# A nanobody at the surface of a polyketide cyclase

The target, a polyketide cyclase from Pseudomonadota: MPAHVAFAAMLIRRPVAEVFAAFTDPAITARFWFSDGSAALREPGQRAHWRWSWYGFESPVEVLEITPPTSLKLRWGAGDDAGIVSWRFTPRGDDAAFVEIEHAGFQGDADAVIRQLRDSTEGSAFVLAGAKAWLEQGVQLNLVPDRHPDAHVEVG

The starting nanobody: QVQLQESGGGLVQAGGSLRLSCAKSGRGSMTGVAGWFRQAPGKEREFVAAIELNQGLTNYADSVKGRFTILRDKGMNTAYLQMNSLEPEDTAVYYCAASEGKYTKIENYDFWGQGTQVTVSS

Residues are numbered sequentially along each chain, without an antibody numbering scheme. At the start, the binder's CDR2 lay along the target strand carrying Gly56, Phe57 and Glu58, and reached target Trp52, Trp76 and the helix bearing Arg115, Gln116 and Asp119. CDR1 met target Asp109 and Arg115, while framework Arg72 formed a salt bridge with target Asp81.

All structures and effects on binding described here came from computation, not experiment. Each variant was built on, and compared with, the best design so far, called the baseline.

## The strand around target Phe57

The first variant changed binder Ala50 to Phe and Lys105 to Ile. The original residues only grazed target Phe57 and His152, respectively. The predicted outcome was a steep decline in binding. No reliable pose emerged, so the cause was unclear, though a ring may have been too bulky at position 50.

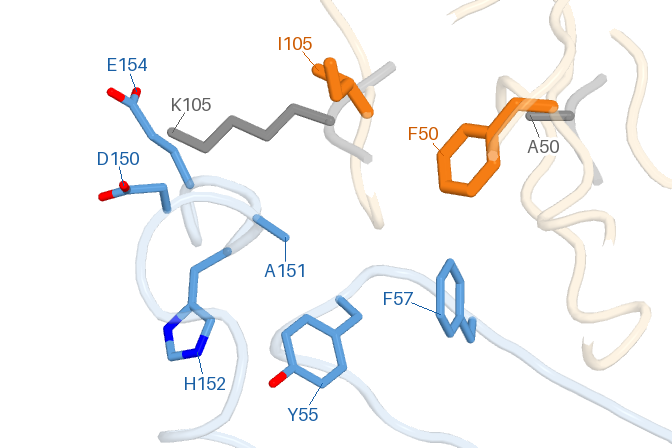
Ala50 to Phe and Lys105 to Ile near target Phe57 and His152, with old side chains gray, new ones orange and target residues blue. Each close-up shows one of several predicted models, with close polar atoms joined by dashes; only those that persist from model to model count as bonds in the text.

Next, binder Glu52, which lay against target Phe57 near the like-charged Asp119, became Trp. Binder Leu57, nestled against target Trp52, Phe57 and Trp76, became His. The computed consequence was greatly weakened binding. Again the complex could not be modelled with confidence; crowding at 52 and added polarity at 57 were both plausible causes.

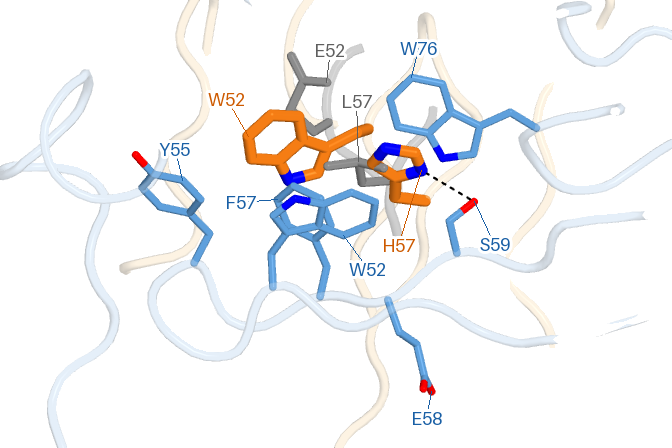
Glu52 to Trp and Leu57 to His near target Trp52, Phe57 and Trp76.

Binder Thr58 to Leu was paired with Lys102 to Phe. Thr58 made a backbone hydrogen bond with the backbone of target Glu58, while Lys102 had no stable partner. The pair was expected to raise affinity, and became the baseline. Leu58 kept the bond, and Phe102 settled against target Tyr55, Phe57, His148 and Ala151, although binder Val33 lost Phe57. Placing a ring in this aromatic patch was the likeliest benefit, but neither mutation was tested alone.

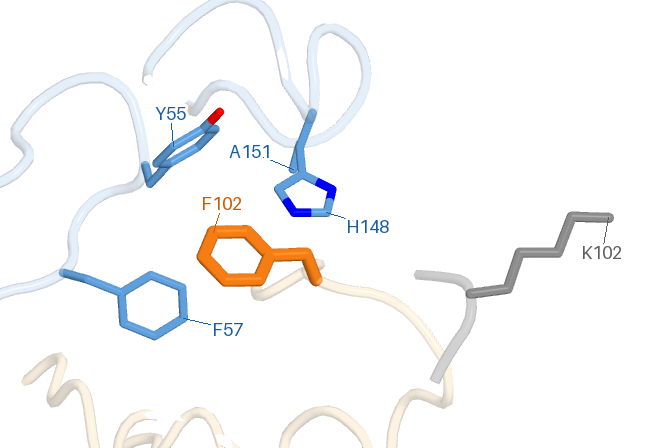
Lys102 to Phe beside target Tyr55, Phe57, His148 and Ala151, with the old binder laid onto the new pose.

Binder Leu57, then resting on target Trp52 and Phe57, was changed to Gln, and Tyr103, resting on target Asp150 and Ala151, to Thr. Predicted binding fell sharply. Gln57 kept the same neighbours, Thr103 retained only Ala151, and binder Gln55 lost its backbone hydrogen bond to target Trp76. A polar amide probably suited those aromatic rings less well than leucine.

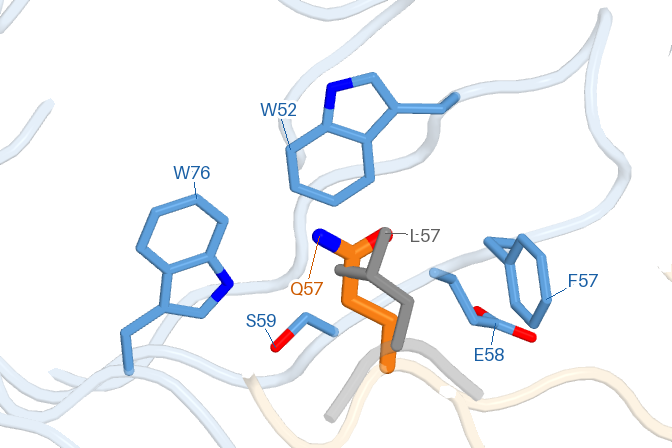
Leu57 to Gln beside target Trp52, Phe57 and Trp76.

Another variant combined binder Glu52 to Asp with Asn59 to Gly. Glu52 still lay by target Phe57 and Asp119; Asn59 touched target Gly56 and Phe57, hydrogen-bonding to the Gly56 backbone. Modelled binding strengthened, and both mutations were carried forward. Asp52 kept its predecessor's contacts, whereas Gly59 barely reached the strand. Elsewhere, binder Thr31 and Met76 gained target Ala112 and Gln116, respectively, and Lys105 bonded to the target Asp150 backbone. Smaller side chains may have let the binder seat more comfortably.

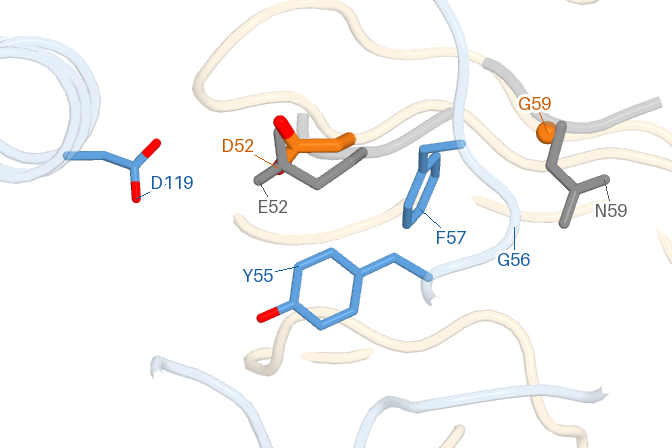
Asn59 to Gly and Glu52 to Asp near target Gly56, Phe57 and Asp119.

## CDR3 and the patch around target His148

Binder Leu53, which only brushed target Gln116, became Asn, and Tyr103, against target Asp150 and Ala151, became Val. These mutations were expected to leave affinity about the same, and the baseline stood. Asn53 remained peripheral, and Val103 merely skimmed target Phe57. New contacts, including binder Thr104 on target Tyr55, may have offset the loss of tyrosine's packing.

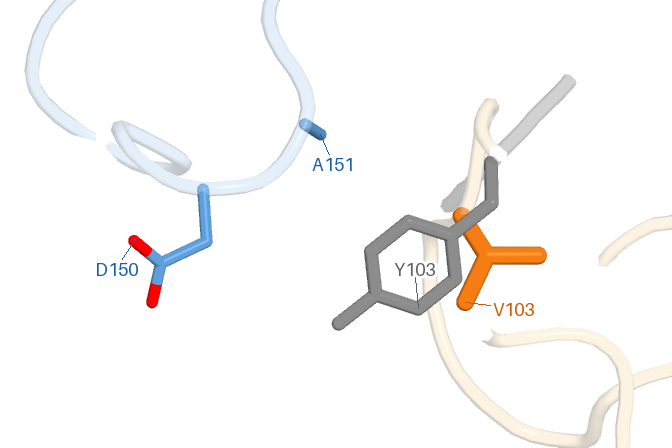
Tyr103 to Val beside target Asp150 and Ala151.

Binder Asp52, by target Phe57 and Asp119, and Phe102, on target Tyr55, Phe57 and His148, were both changed to Trp. The predicted outcome was a decline. Binder Trp52 met Phe57 and Asp119 without a charge conflict, but Trp102 held only His148, and binder Gln55 lost its hydrogen bond to Asp119. The larger ring at 102 apparently fitted the patch poorly.

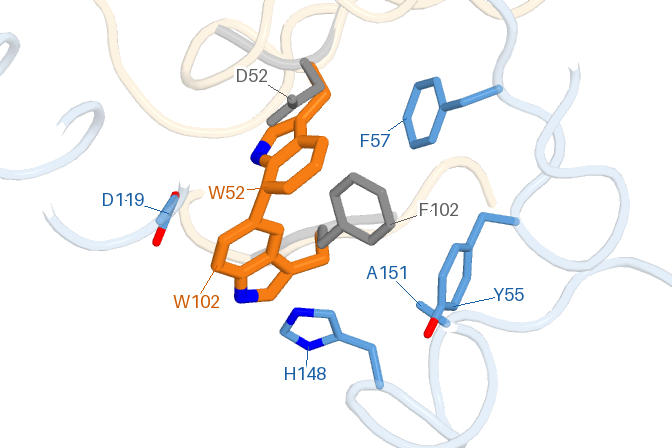
Phe102 to Trp and Asp52 to Trp near target Tyr55, Phe57, Asp119 and His148.

Leucine then replaced both binder Thr31, which touched target Ala112 and Arg115, and Phe102 in the aromatic patch. The computed consequence was weaker binding. Leu31 lost Ala112, while Leu102 kept target Tyr55 and Phe57 but missed His148. Hydrophobicity alone may not have replaced the reach of a flat ring, though position 31 could have shared the cost.

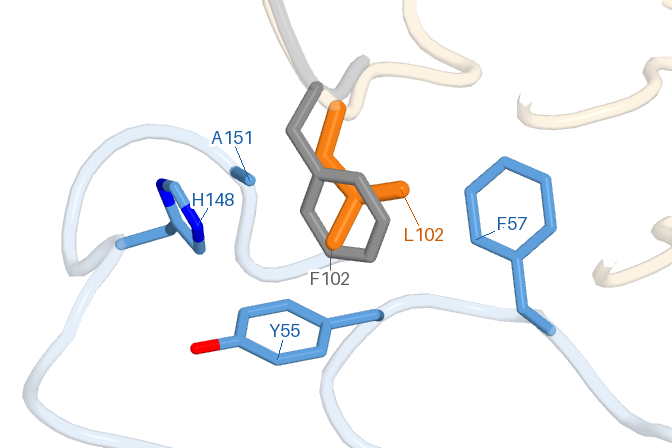
Phe102 to Leu beside target Tyr55, Phe57 and His148.

## The helix face and the target's C-terminal segment

Binder Leu53 to Val accompanied Asn54 to Tyr. Leu53 sat at the edge of target Gln116, and Asn54 against target Asp119. This pair was expected to lower affinity considerably. Val53 remained marginal, Tyr54 lay on target Arg115 and Gln116 instead of Asp119, and binder Thr31 lost target Ala112. A large ring may have disturbed the fit against this polar helix.

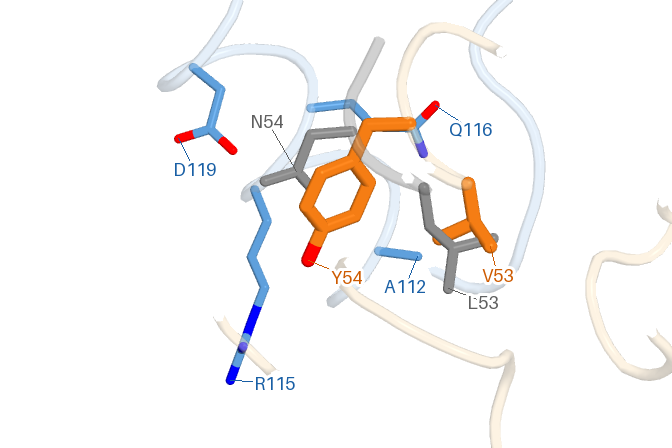
Asn54 to Tyr and Leu53 to Val beside target Arg115, Gln116 and Asp119.

Binder Gly28, barely in reach of target Asp109, became Glu, and Lys105, hydrogen-bonded to the target Asp150 backbone, became Arg. Predicted binding was essentially unchanged, so neither was kept. Glu28 stayed on the periphery, and Arg105 bonded to the backbones of target Asp150 and His152. Arginine, another long, positive hydrogen-bond donor, seemed to do the same job as lysine.

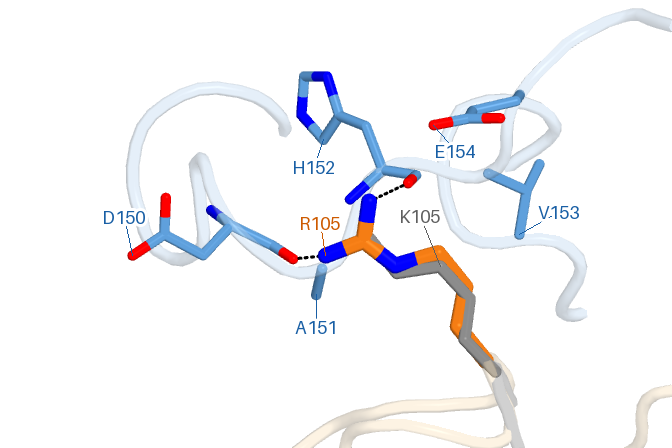
Lys105 to Arg beside target Asp150 and His152.

The next variant changed binder Gly59, which skimmed target Gly56 and Phe57, to His, and Phe102, on target Tyr55, Phe57 and His148, to Thr. Modelled binding weakened greatly. His59 made fuller contact with the strand, but Thr102 hardly reached the patch. Losing the ring was a likely cause, and bulk at 59 may have added to it.

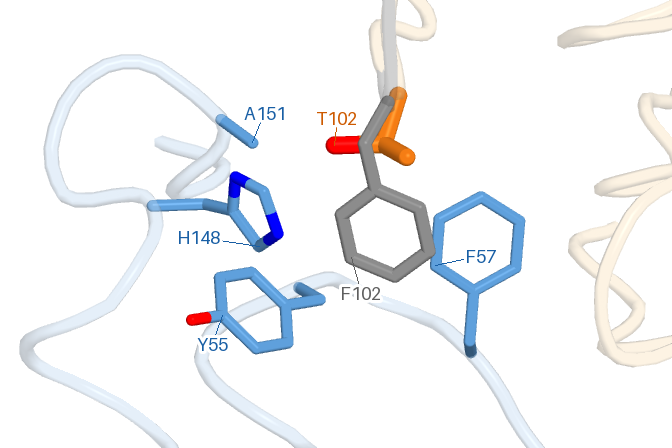
Phe102 to Thr beside target Tyr55, Phe57 and His148.

Binder Asn54, against target Asp119, became Val, while Lys105, bonded to the target Asp150 backbone, became Tyr. A large loss of affinity was expected. Val54 touched target Arg115, Gln116 and Asp119. Tyr105 gave up the hydrogen bond and lay on target Gly56, Phe57 and Val153, while binder Thr104 lost Phe57. Both sites probably preferred their original polar chemistry to extra packing.

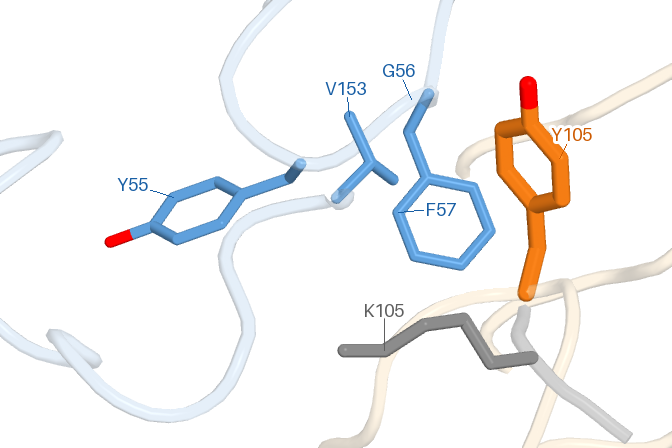
Lys105 to Tyr near target Gly56, Phe57 and Val153, with the old binder laid onto the new pose.

## The loop flanks and the strand edge

Binder Ser99, with no lasting target contact, was changed to Ala, and Tyr103, on target Asp150 and Ala151, to Thr. The predicted outcome was an improvement, and this became the baseline. Ala99 also made no steady contact, Thr103 only grazed target Phe57 and Ala151, and binder Lys105 gained packing on Ala151. The contacts did little to explain the gain. Thr103's presence here did suggest that Gln57 had caused the earlier drop when the two were paired.

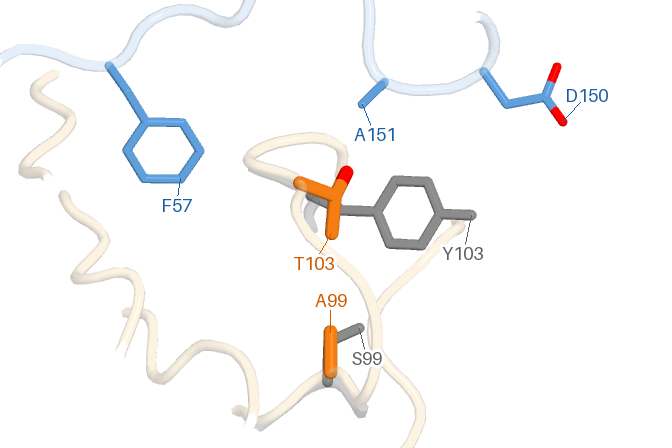
Tyr103 to Thr and Ser99 to Ala near target Phe57, Asp150 and Ala151.

Binder Gly28 to Ala was combined with Leu53 to Arg; the old residues barely met target Asp109 and Gln116, respectively. The computed consequence was much weaker binding. Neither replacement made a firm contact, but binder Ser29 lost its hydrogen bonds to Asp109, and Thr31 lost target Ala112. CDR1 appeared to have been disturbed indirectly, by either mutation or both.

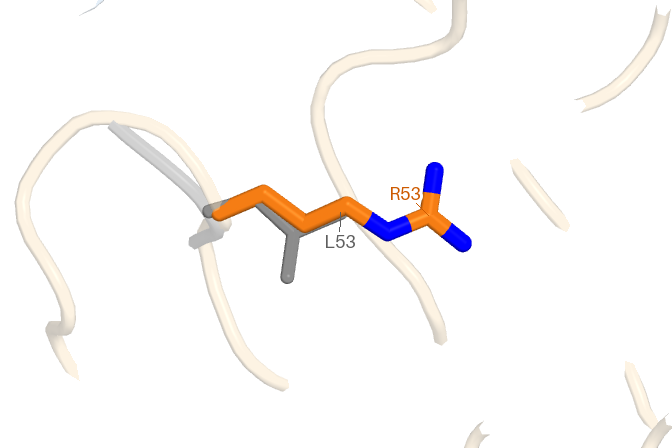
Leu53 to Arg, with no target residue close enough to be drawn.

Binder Leu58, paired backbone to backbone with target Glu58, became Phe, and Gly59, beside target Gly56 and Phe57, became Asp. These mutations were expected to lower affinity sharply. The model found no dependable pose. Added bulk, or a negative charge near target Glu58, might have disrupted the strand pairing.

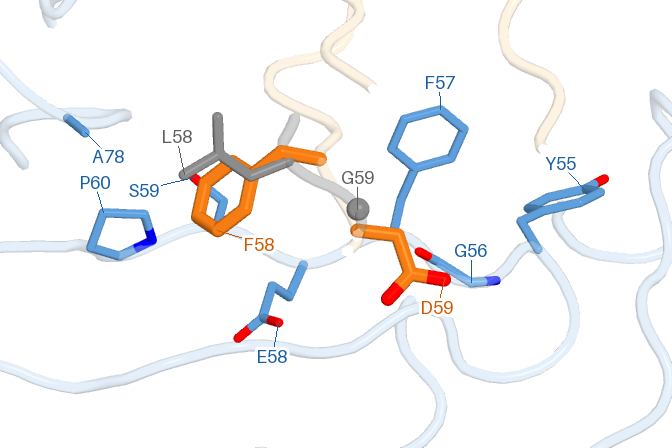
Leu58 to Phe and Gly59 to Asp near target Gly56, Phe57 and Glu58, with the variant laid onto the earlier design's pose.

Binder Leu57, against target Trp52, Phe57 and Trp76, was changed to Asn, and Thr104, on target Phe57, to Leu. Predicted binding declined. Leu104 touched target Gly56 and Phe57. Asn57 stayed on Trp52 and Phe57 and hydrogen-bonded to Trp76, but binder Gln55 lost its own backbone bond to Trp76. As with glutamine, an amide seemed a poor substitute for leucine.

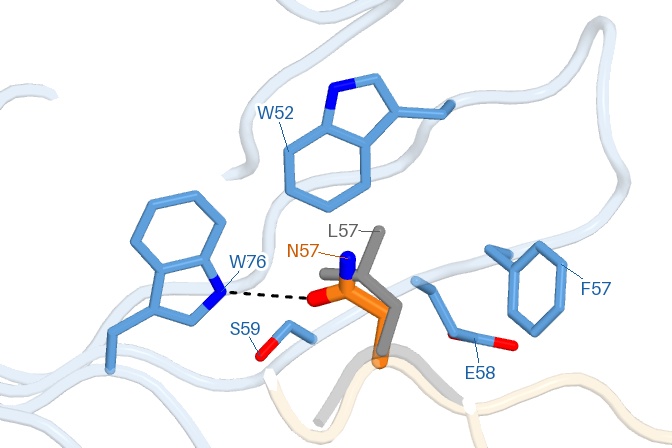
Leu57 to Asn beside target Trp52, Phe57 and Trp76.

Binder Asn54, against target Asp119, became Phe, and Leu57, among the same target aromatics, became Ala. Modelled binding weakened greatly. Phe54 spread over target Arg115, Gln116 and Asp119, Ala57 reached only target Phe57, and binder Gln55 again lost its bond to target Trp76. The pair probably put a nonpolar ring on a polar surface while underfilling a hydrophobic one.

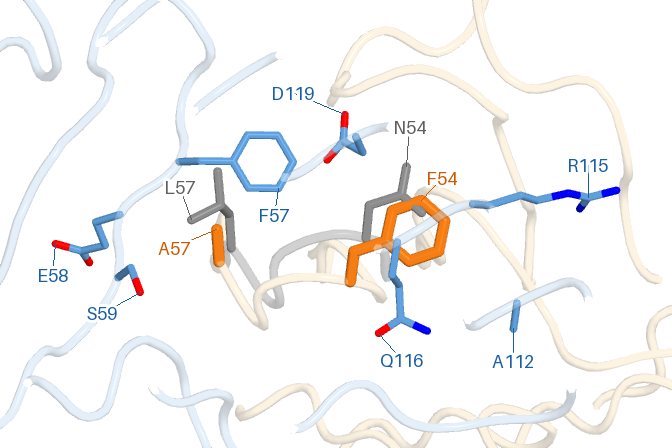
Asn54 to Phe and Leu57 to Ala near target Phe57, Arg115, Gln116 and Asp119.

## The whole interface

The best design carried Glu52 to Asp, Thr58 to Leu, Asn59 to Gly, Ser99 to Ala, Lys102 to Phe and Tyr103 to Thr. It was predicted to bind far better than the starting nanobody, with a confidently modelled interface.

Its sequence: QVQLQESGGGLVQAGGSLRLSCAKSGRGSMTGVAGWFRQAPGKEREFVAAIDLNQGLLGYADSVKGRFTILRDKGMNTAYLQMNSLEPEDTAVYYCAAAEGFTTKIENYDFWGQGTQVTVSS

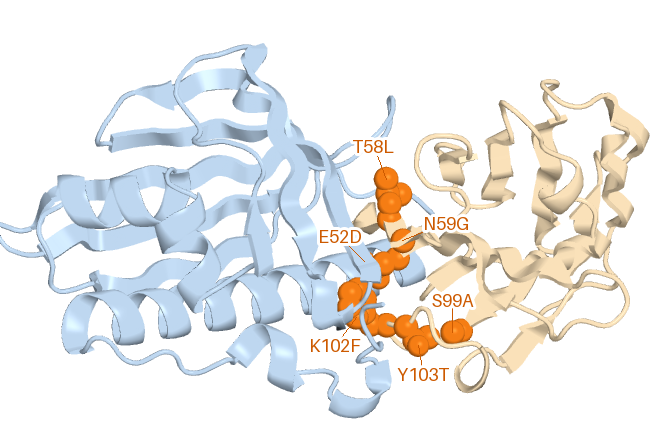
The final complex, with the target pale blue, the binder pale orange and side chains that differ from the start as orange spheres.

Because mutations came in pairs, preferences at single positions remain inferences. The predictions favored a binder that surrounds target Phe57, with Leu57 against target Trp52 and Trp76, and Phe102 reaching target Tyr55 and His148. They favored small residues at binder positions 50, 52 and 59, backbone pairing at 58, polar Asn54 beside target Asp119, and Lys or Arg at 105 to bond with the backbone around target Asp150. Position 103 did not need a ring.

The best model also retained binder Gln55's hydrogen bonds to target Trp76 and Asp119, Ser29's bonds to target Asp109, and Arg72's salt bridge with target Asp81, although these binder positions were never varied.

The predictions argued against Trp at binder position 52, hydrophobic replacements at 54 or 105, polar or very small residues at 57, and exchanging Phe102 for Trp, Leu or Thr. They also urged caution at peripheral positions such as 28 and 53, where mutations may unsettle neighbouring contacts.